The target is an MmcQ/YjbR family DNA-binding protein from Bacillota.

Target sequence: MQYEEIRAYCLDKQGAMETFPFGDDVAVMKIGNKMFALLSHRDGISHISLKCEPDVSEVLREQYAAIKPGYHLNKRHWNTVELDETIPAEEIIGMVDRSYNLVFKSLKKAEREAISAFKCYR

Starting minibinder sequence: GDAEKRRKFNALSPEKQAEFLRKMREFYLQFLADLAAELKLVAVLAGEITPETEVTYTEEELVAKLSDDDAEQLEDEMNYYFPALVNRLAQ

This is the structural model for those sequences.
């Protein structure tokens, strides 16, 4: 799955906003003020960092060499995936969905309700 | 890790070190400003205030309102930003 396809998929998530707090080479996908994906594309190498429960993270890293503990992030809650085409697109999409849902559940009730009603935050 | 981050920072010129500290402070203050905006939004959605209500928080008040999740987010963002900023200033 190519970088631009994954980027588009993240942005299609309800309430998702793309931000660049760390500079132009890292796209941070947020809902509310919480990150659910960090995408980088530098020197032809693409990575996506995604939030995941610690036990699920361990299983994924055992299955896929391209998945490492989160780079510069809380390694117990984040994985970093190199987009080297060794992981099926449906697995990457599933990891994005999992990260999005974890972060969505962590939002305050009022924020979850506003996103569910198709309100845009800006 | 932390030893490498410190080594790279120490290799910066004094002017670049000062710029780094200023930008890290700005990043931290921007995070708190975003938290303040989130707190206002939640209060508006809960019907406690209107969007036109002026709400101001001091830095100390915002720090006191950090949830465990907010504090974890701040730590993650600063840990990600530190090496990116050092590398940019070293160019």
């Amino acid at each position: 799955m190519q970088y631009e396809e994954i980027r588009a998929y993240c942005l299609d998530k309800q309430g998702a906003m793309e931000t660049f707090p760390f500079g132009d080479d890292v796209a941070v996908m947020k809902i509310g003020n919480k990150m659910f994906a960090l995408l980088s594309h530098r020197d032809g190498i693409s990575h996506i960092s995604l939030k995941c429960e610690p036990d699920v993270s361990e299983v994924l890293r055992e299955q896929y060499a391209a998945i490492k503990p989160g780079y510069h992030l809380n390694k117990r809650h984040w994985n970093t995936v190199e987009l080297d085409e060794t992981i099926p697109a449906e697995e990457i999409i599933g990891m994005v969905d999992r990260s999005y849902n974890l972060v969505f559940k962590s939002l305050k009730k009022a924020e979850r309700e506003a996103i569910s009603a198709f309100k845009c935050y800006r | 890790g932390d030893a490498e981050k410190r080594r790279k920072f120490n290799a910066l010129s004094p002017e670049k070190q000062a710029e780094f500290l200023r930008k890290m402070r700005e990043f931290y203050l921007q995070f708190l400003a975003d938290l303040a905006a989130e707190l206002k939004l939640v209060a508006v959605l809960a019907g406690e205030i209107t969007p036109e209500t002026e709400v101001t928080y001091t830095e100390e008040e915002l720090v006191a309102k950090l949830s465990d999740d907010d504090a974890e987010q701040l730590e993650d963002e600063m840990n990600y930003y530190f090496p990116a900023l050092v590398n940019r200033l070293a160019q």

All structures and binding effects described here are computed predictions, not measurements.

Problem: What does Y80F, in binder helix 4, do to the starting design?

Solution: It is predicted to weaken binding greatly. Tyr80 nestles among target Phe22, Val26, Leu38, His72 and Leu73, whereas the Phe80 variant cannot be placed reliably. Only the hydroxyl is removed, which suggests that this site needs more than an aromatic ring.

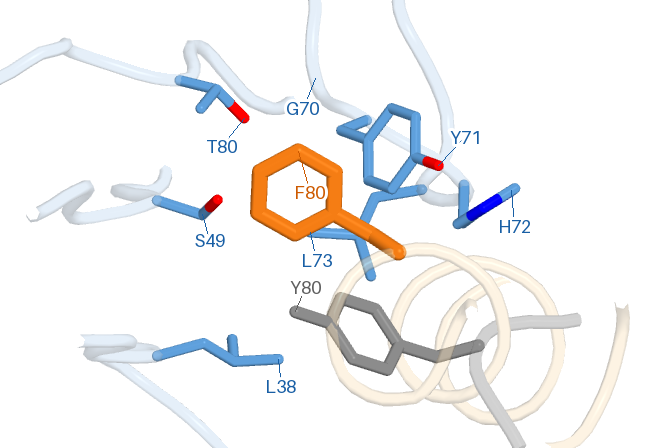
Y80F overlaid on the earlier pose, with the old side chain gray, the new one orange, and target residues including Leu38, His72 and Leu73 blue. Each close-up shows one of several predicted models, with close polar atoms joined by dashes; only those that persist from model to model count as bonds in the text.

Problem: How do V42F in helix 2 and E77F and A84F in helix 4 fare together?

Solution: Predicted affinity falls sharply, and no clear binding mode remains. Binder Val42 lay against target Glu111, Glu77 paired with target Lys30, and Ala84 had no steady partner. The lost charge pair or the added bulk could be responsible.

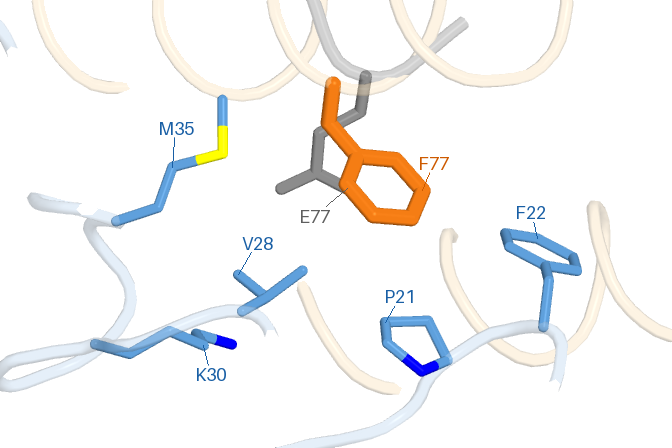
E77F beside target Phe22, Lys30 and Met35.

Problem: What follows from combining L45F, D70S and Y80P?

Solution: The set is predicted to destabilize the complex severely, leaving its geometry uncertain. Binder Leu45 touched target Ala114 and Tyr121, and Asp70 formed a salt bridge with target Lys34. Proline removes the Tyr80 ring and probably distorts helix 4 too.

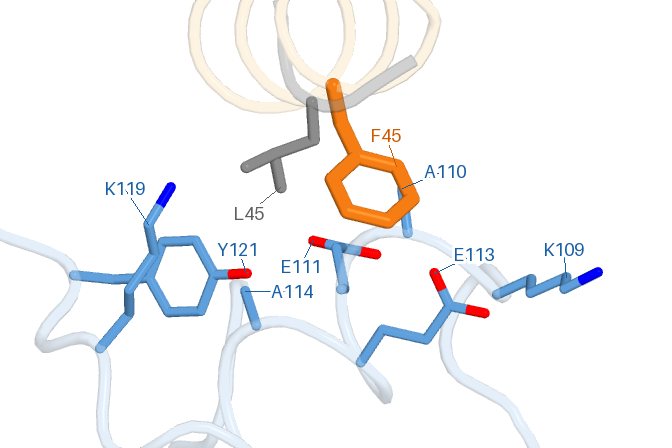
L45F on the earlier pose, near target Ala110, Ala114 and Tyr121.

Problem: What is the effect of F27W, Q73S and Y81R?

Solution: Predicted binding is greatly reduced, with no dependable placement. Binder Phe27 and Tyr81 both met target Phe22, while Gln73 hydrogen-bonded to the backbone of target Met35. Serine may be too short for that bond, and the other swaps may disturb the aromatic cluster.

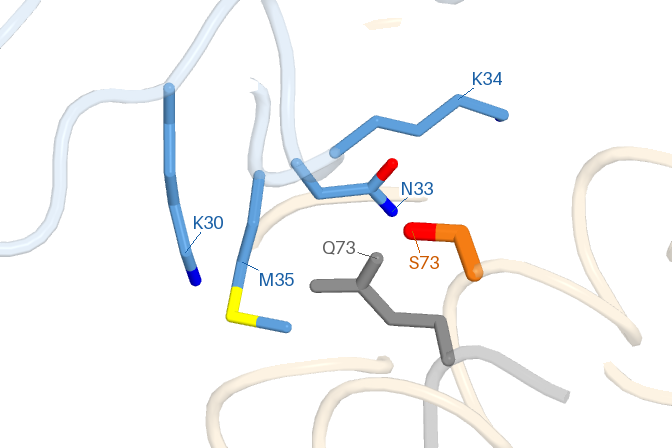
Q73S beside target Lys34 and Met35.

Problem: How does N79Q in helix 4 fare alone?

Solution: It is predicted to be deleterious. Asn79 only grazes target His72, and the longer amide yields no trustworthy arrangement, so the contacts do not explain the loss.

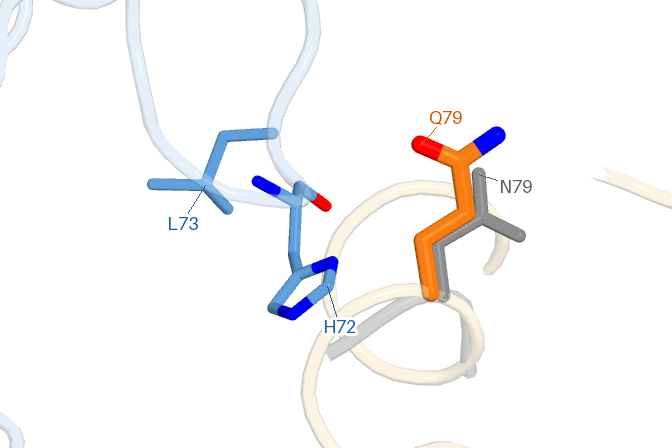
N79Q on the earlier pose, near target His72 and Leu73.

Problem: What happens with L35S, E72S and E77W?

Solution: Predicted affinity drops steeply, and the binder's position becomes unclear. Leu35 only brushed target Asn33, but Glu72 hydrogen-bonded to target His77 and Glu77 paired with target Lys30. Tryptophan cannot replace that charge and may crowd the site.

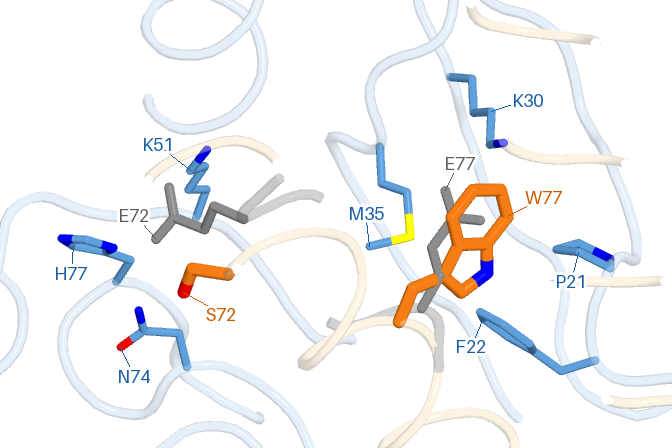
E77W and E72S on the earlier pose, near target Phe22, Lys30 and His77.

Problem: What do F31P and L45E in helix 2 do alongside R88H in helix 4?

Solution: They are predicted to weaken binding, and no firm docking emerges. Binder Phe31 skimmed target Asn33, Leu45 met target Ala114 and Tyr121, and Arg88 hydrogen-bonded to the backbone of target Phe22. A proline within a helix, a charge replacing nonpolar packing and a shorter donor are all plausible costs.

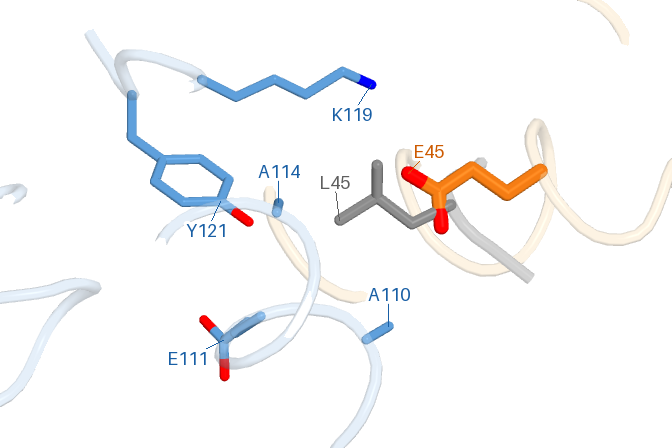
L45E on the earlier pose, near target Glu111, Ala114 and Tyr121.

Problem: How does a variant with Q73E, E77M and Y80F compare with the running best?

Solution: Predicted binding is reduced, and the new contacts are uncertain. The binder gives up both the Tyr80 hydroxyl and its charge pair with target Lys30. The loss is smaller than with Y80F alone, so one or both accompanying swaps may partly compensate.

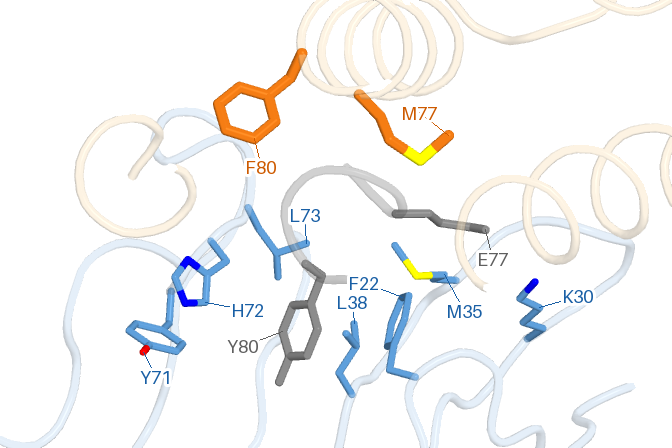
Y80F and E77M on the earlier pose, near target Lys30, Met35 and His72.

Problem: What does F27Q in helix 2 do by itself?

Solution: It is predicted to be strongly deleterious. Phe27 rests against target Pro21 and Phe22, and with glutamine the binder finds no convincing position. A flexible, polar amide is probably a poor partner for those nonpolar rings.

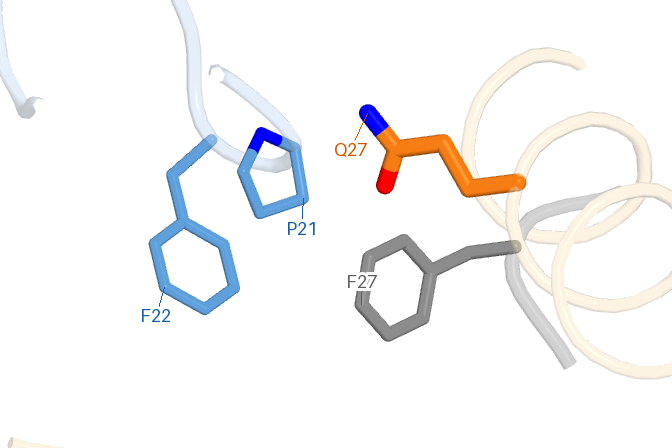
F27Q on the earlier pose, near target Pro21 and Phe22.

Problem: What comes of F31K, L35T and Y80L?

Solution: They are predicted to destabilize the complex greatly, leaving the interface unresolved. Binder Phe31 and Leu35 hardly reached target Asn33, so suspicion falls on position 80, where leucine lacks both ring and hydroxyl. The helix 2 swaps could also unsettle the binder's own fold.

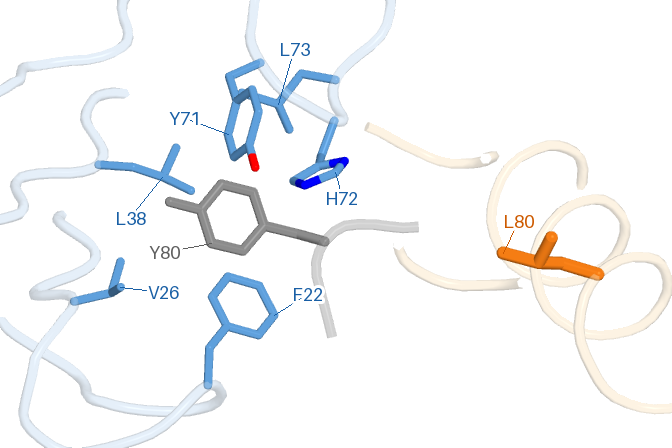
Y80L on the earlier pose, near target Phe22, Leu38 and Leu73.

Problem: How do E72H, D76R and Y80H, all in helix 4, fare?

Solution: Predicted affinity falls a long way, with no reliable model of the complex. Binder Glu72 and Asp76 hydrogen-bonded to target His77 and Trp78, respectively. An arginine side chain cannot accept a bond from tryptophan, and histidine may fill the Tyr80 site poorly.

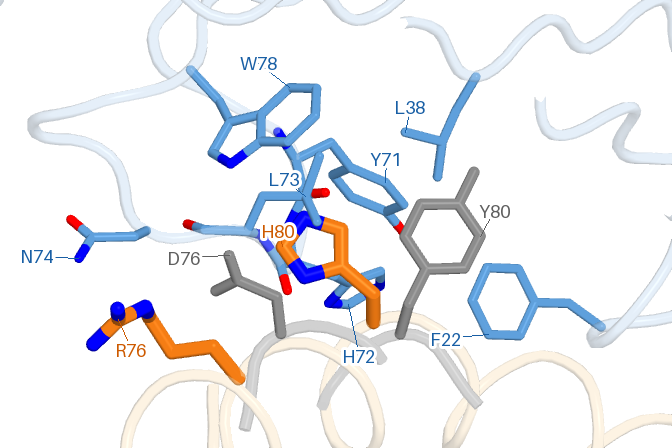
Y80H and D76R on the earlier pose, near target His72, Leu73 and Trp78.

Problem: What if E72D accompanies E77M and Y80F?

Solution: Predicted binding is much reduced, and the placement is doubtful. Binder Asp72 keeps its charge but has less reach toward target His77. That may compound the loss of the Tyr80 hydroxyl and of the salt bridge to target Lys30.

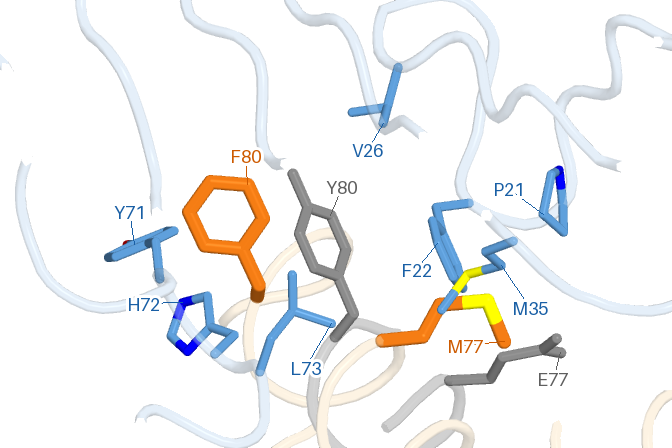
Y80F and E77M on the earlier pose, near target Phe22, Met35 and Leu73.

Problem: What is the result of Y80R alone?

Solution: It is predicted to weaken binding severely, and no well-defined complex forms in the model. Arginine can donate hydrogen bonds, but its charge and flexibility probably suit target Val26, Leu38 and Leu73 less well than tyrosine's ring does.

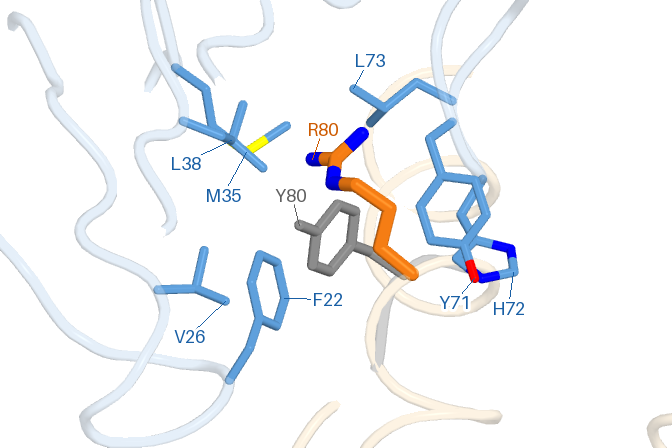
Y80R on the earlier pose, near target Val26, Leu38 and Leu73.

Problem: How do Q73E, N79S and A84S work together?

Solution: They are predicted to be highly deleterious, with no settled orientation. Binder Gln73 engaged target Lys34 and Met35, while Asn79 and Ala84 had little or no target contact. The serines might weaken helix 4, but the contacts offer no clear cause.

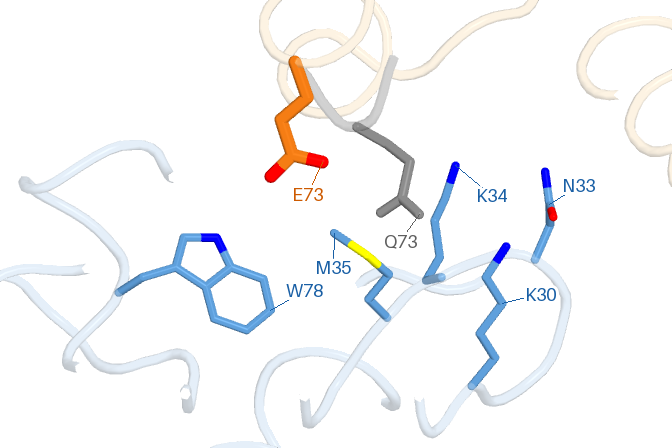
Q73E on the earlier pose, near target Lys30, Lys34 and Met35.

Problem: What do L66M in a loop and Q73E and P83W in helix 4 produce?

Solution: They are predicted to strengthen binding greatly, and this variant replaces the starting design as the running best. Binder Glu73 keeps the hydrogen bond to the backbone of target Met35 and sets a negative charge beside target Lys34. Trp83 meets target His72 as proline did, but offers a broad ring and may allow a more regular helix. Met66 has no steady target contact.

Elsewhere, binder Glu72 gains a salt bridge to target Lys51, Asn79 bonds to the backbone of target His72, and Tyr81 reaches target Pro21. Binder Val42 loses contact with target Glu111, as do Glu77 and Tyr80 with target Phe22. No single swap can take the credit, and Q73E also appears in variants with reduced predicted binding.

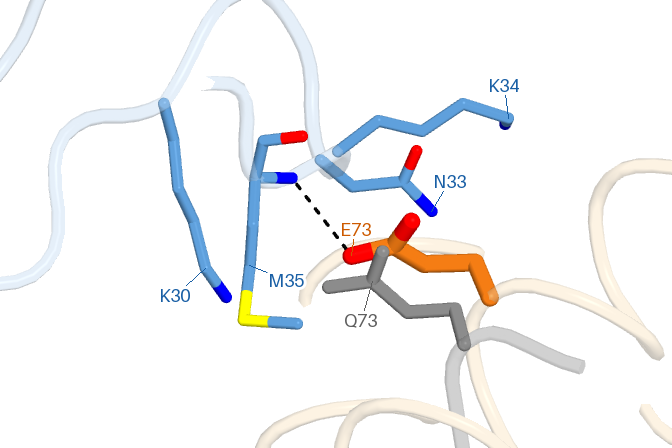
Q73E beside target Lys30, Lys34 and Met35.

Problem: What does D70Q in helix 4 do to this new running best?

Solution: Predicted affinity rises, and the swap is carried forward. Asp70 formed salt bridges with target Lys34 and Lys108, which Gln70 only brushes. Binder Asp34 gains a backbone hydrogen bond with target Asn33, and Glu77 and Tyr80 regain target Phe22. Meanwhile, binder Ala84 and Arg88 lose contact with Phe22, and Tyr81 leaves target Pro21. The local contacts do not explain the gain, which may reflect this wider resettling.

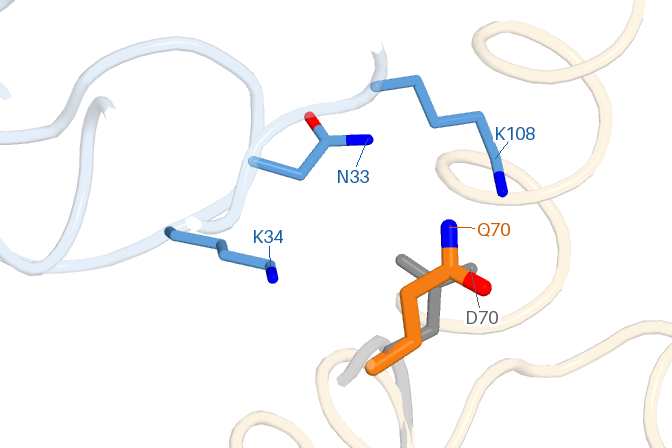
D70Q beside target Lys34 and Lys108.

Problem: What happens with G1S at the binder's N terminus, L35F in helix 2 and the reversal Q70D?

Solution: Predicted binding is improved, and all three enter the running best. Asp70 restores the salt bridges to target Lys34 and Lys108, and binder Asp69 now touches target Ser106. Phe35, like leucine, merely grazes target Asn33, and Ser1 has no steady partner. Because removing Asp70 was also favorable, the bridges alone are a doubtful explanation.

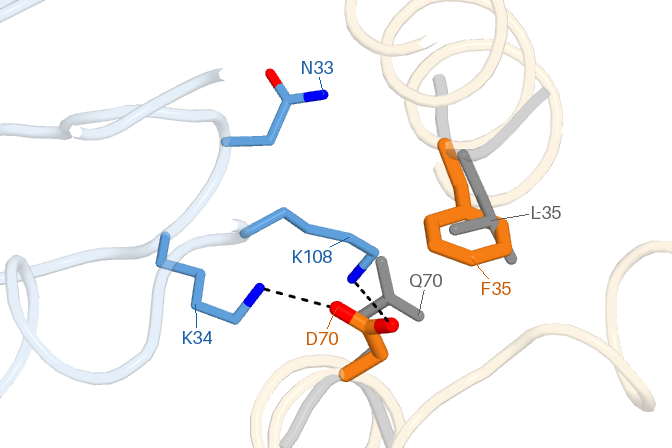
Q70D and L35F beside target Asn33, Lys34 and Lys108.

Problem: How does E72T in helix 4 fare?

Solution: It is predicted to be roughly neutral, and the running best keeps Glu72. Threonine gives up the salt bridge to target Lys51 and the hydrogen bond to target His77. These links may be worth little more than the interactions with water that they replace.

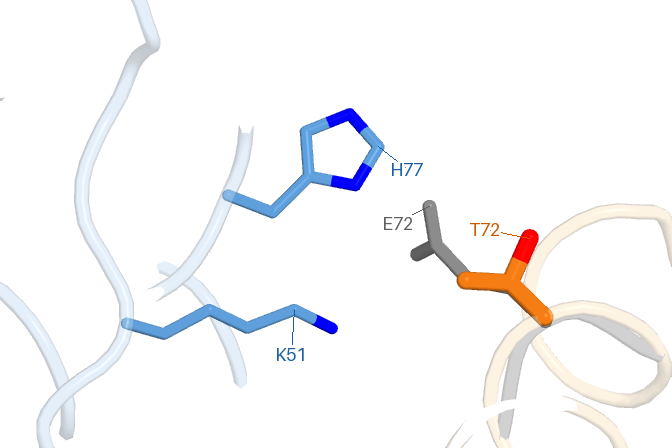
E72T beside target Lys51 and His77.

Problem: What is the effect of D70E, E77I and Y80K?

Solution: They are predicted to destabilize the complex greatly and are not kept. Binder Glu70 pairs with target Lys108 but loses Lys34, and Ile77 stays against target Phe22 and Met35 without bridging to Lys30. Lys80 bonds to the backbone of target Tyr71, but loses packing with target Val26 and Tyr71 and the backbone bond to target His72. Lost charge pairs and a less well-filled site may both contribute.

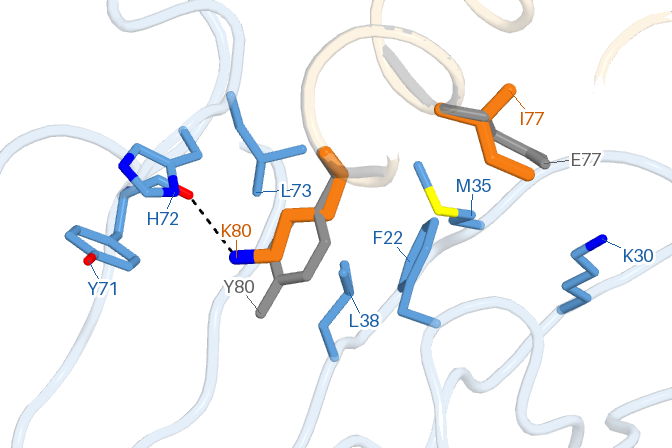
Y80K and E77I beside target Phe22, Lys30, Tyr71 and His72.

The best design overall carries G1S, L35F, L66M, Q73E and P83W. Its interface is modelled with confidence, and its predicted binding is greatly improved over the start.

Final sequence: SDAEKRRKFNALSPEKQAEFLRKMREFYLQFLADFAAELKLVAVLAGEITPETEVTYTEEELVAKMSDDDAEELEDEMNYYFWALVNRLAQ

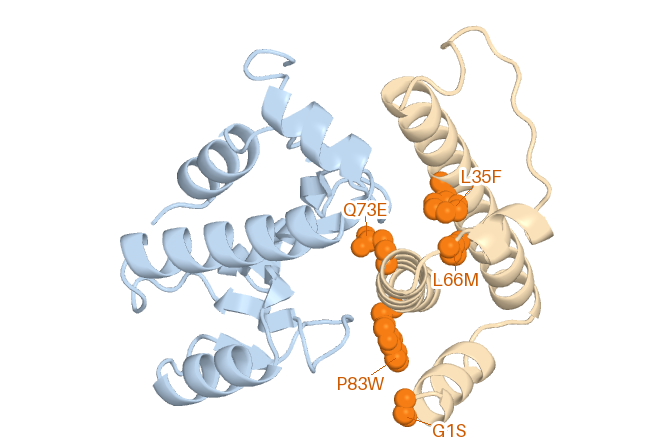
The final complex, with the target pale blue, the binder pale orange and the side chains that differ from the start as orange spheres.

The predictions favor an interface carried by binder helix 4, with tyrosine at position 80 among target Phe22, Val26, Leu38 and Tyr71 to Leu73. Every variant replacing it has reduced predicted binding, even with phenylalanine. They also favor a nonpolar ring at binder position 27, against target Pro21 and Phe22. Binder Tyr81 beside target Phe22, Trp83 against target His72, and the aliphatic Val42 and Leu45 along a target helix add packing, though none is tested alone.

The favored design also presents acidic side chains: Asp70 to target Lys34 and Lys108, Glu73 to target Lys34 and Met35, Asp76 to target Trp78, and Glu77 to target Lys30. Not every salt bridge appears necessary, since binder position 70 accepts glutamine and position 72 accepts threonine. The predictions argue most directly against replacing Tyr80, making position 27 polar or lengthening Asn79 to glutamine. More tentatively, from combined swaps, they disfavor removing the charge of Glu77 or adding prolines to the interface helices.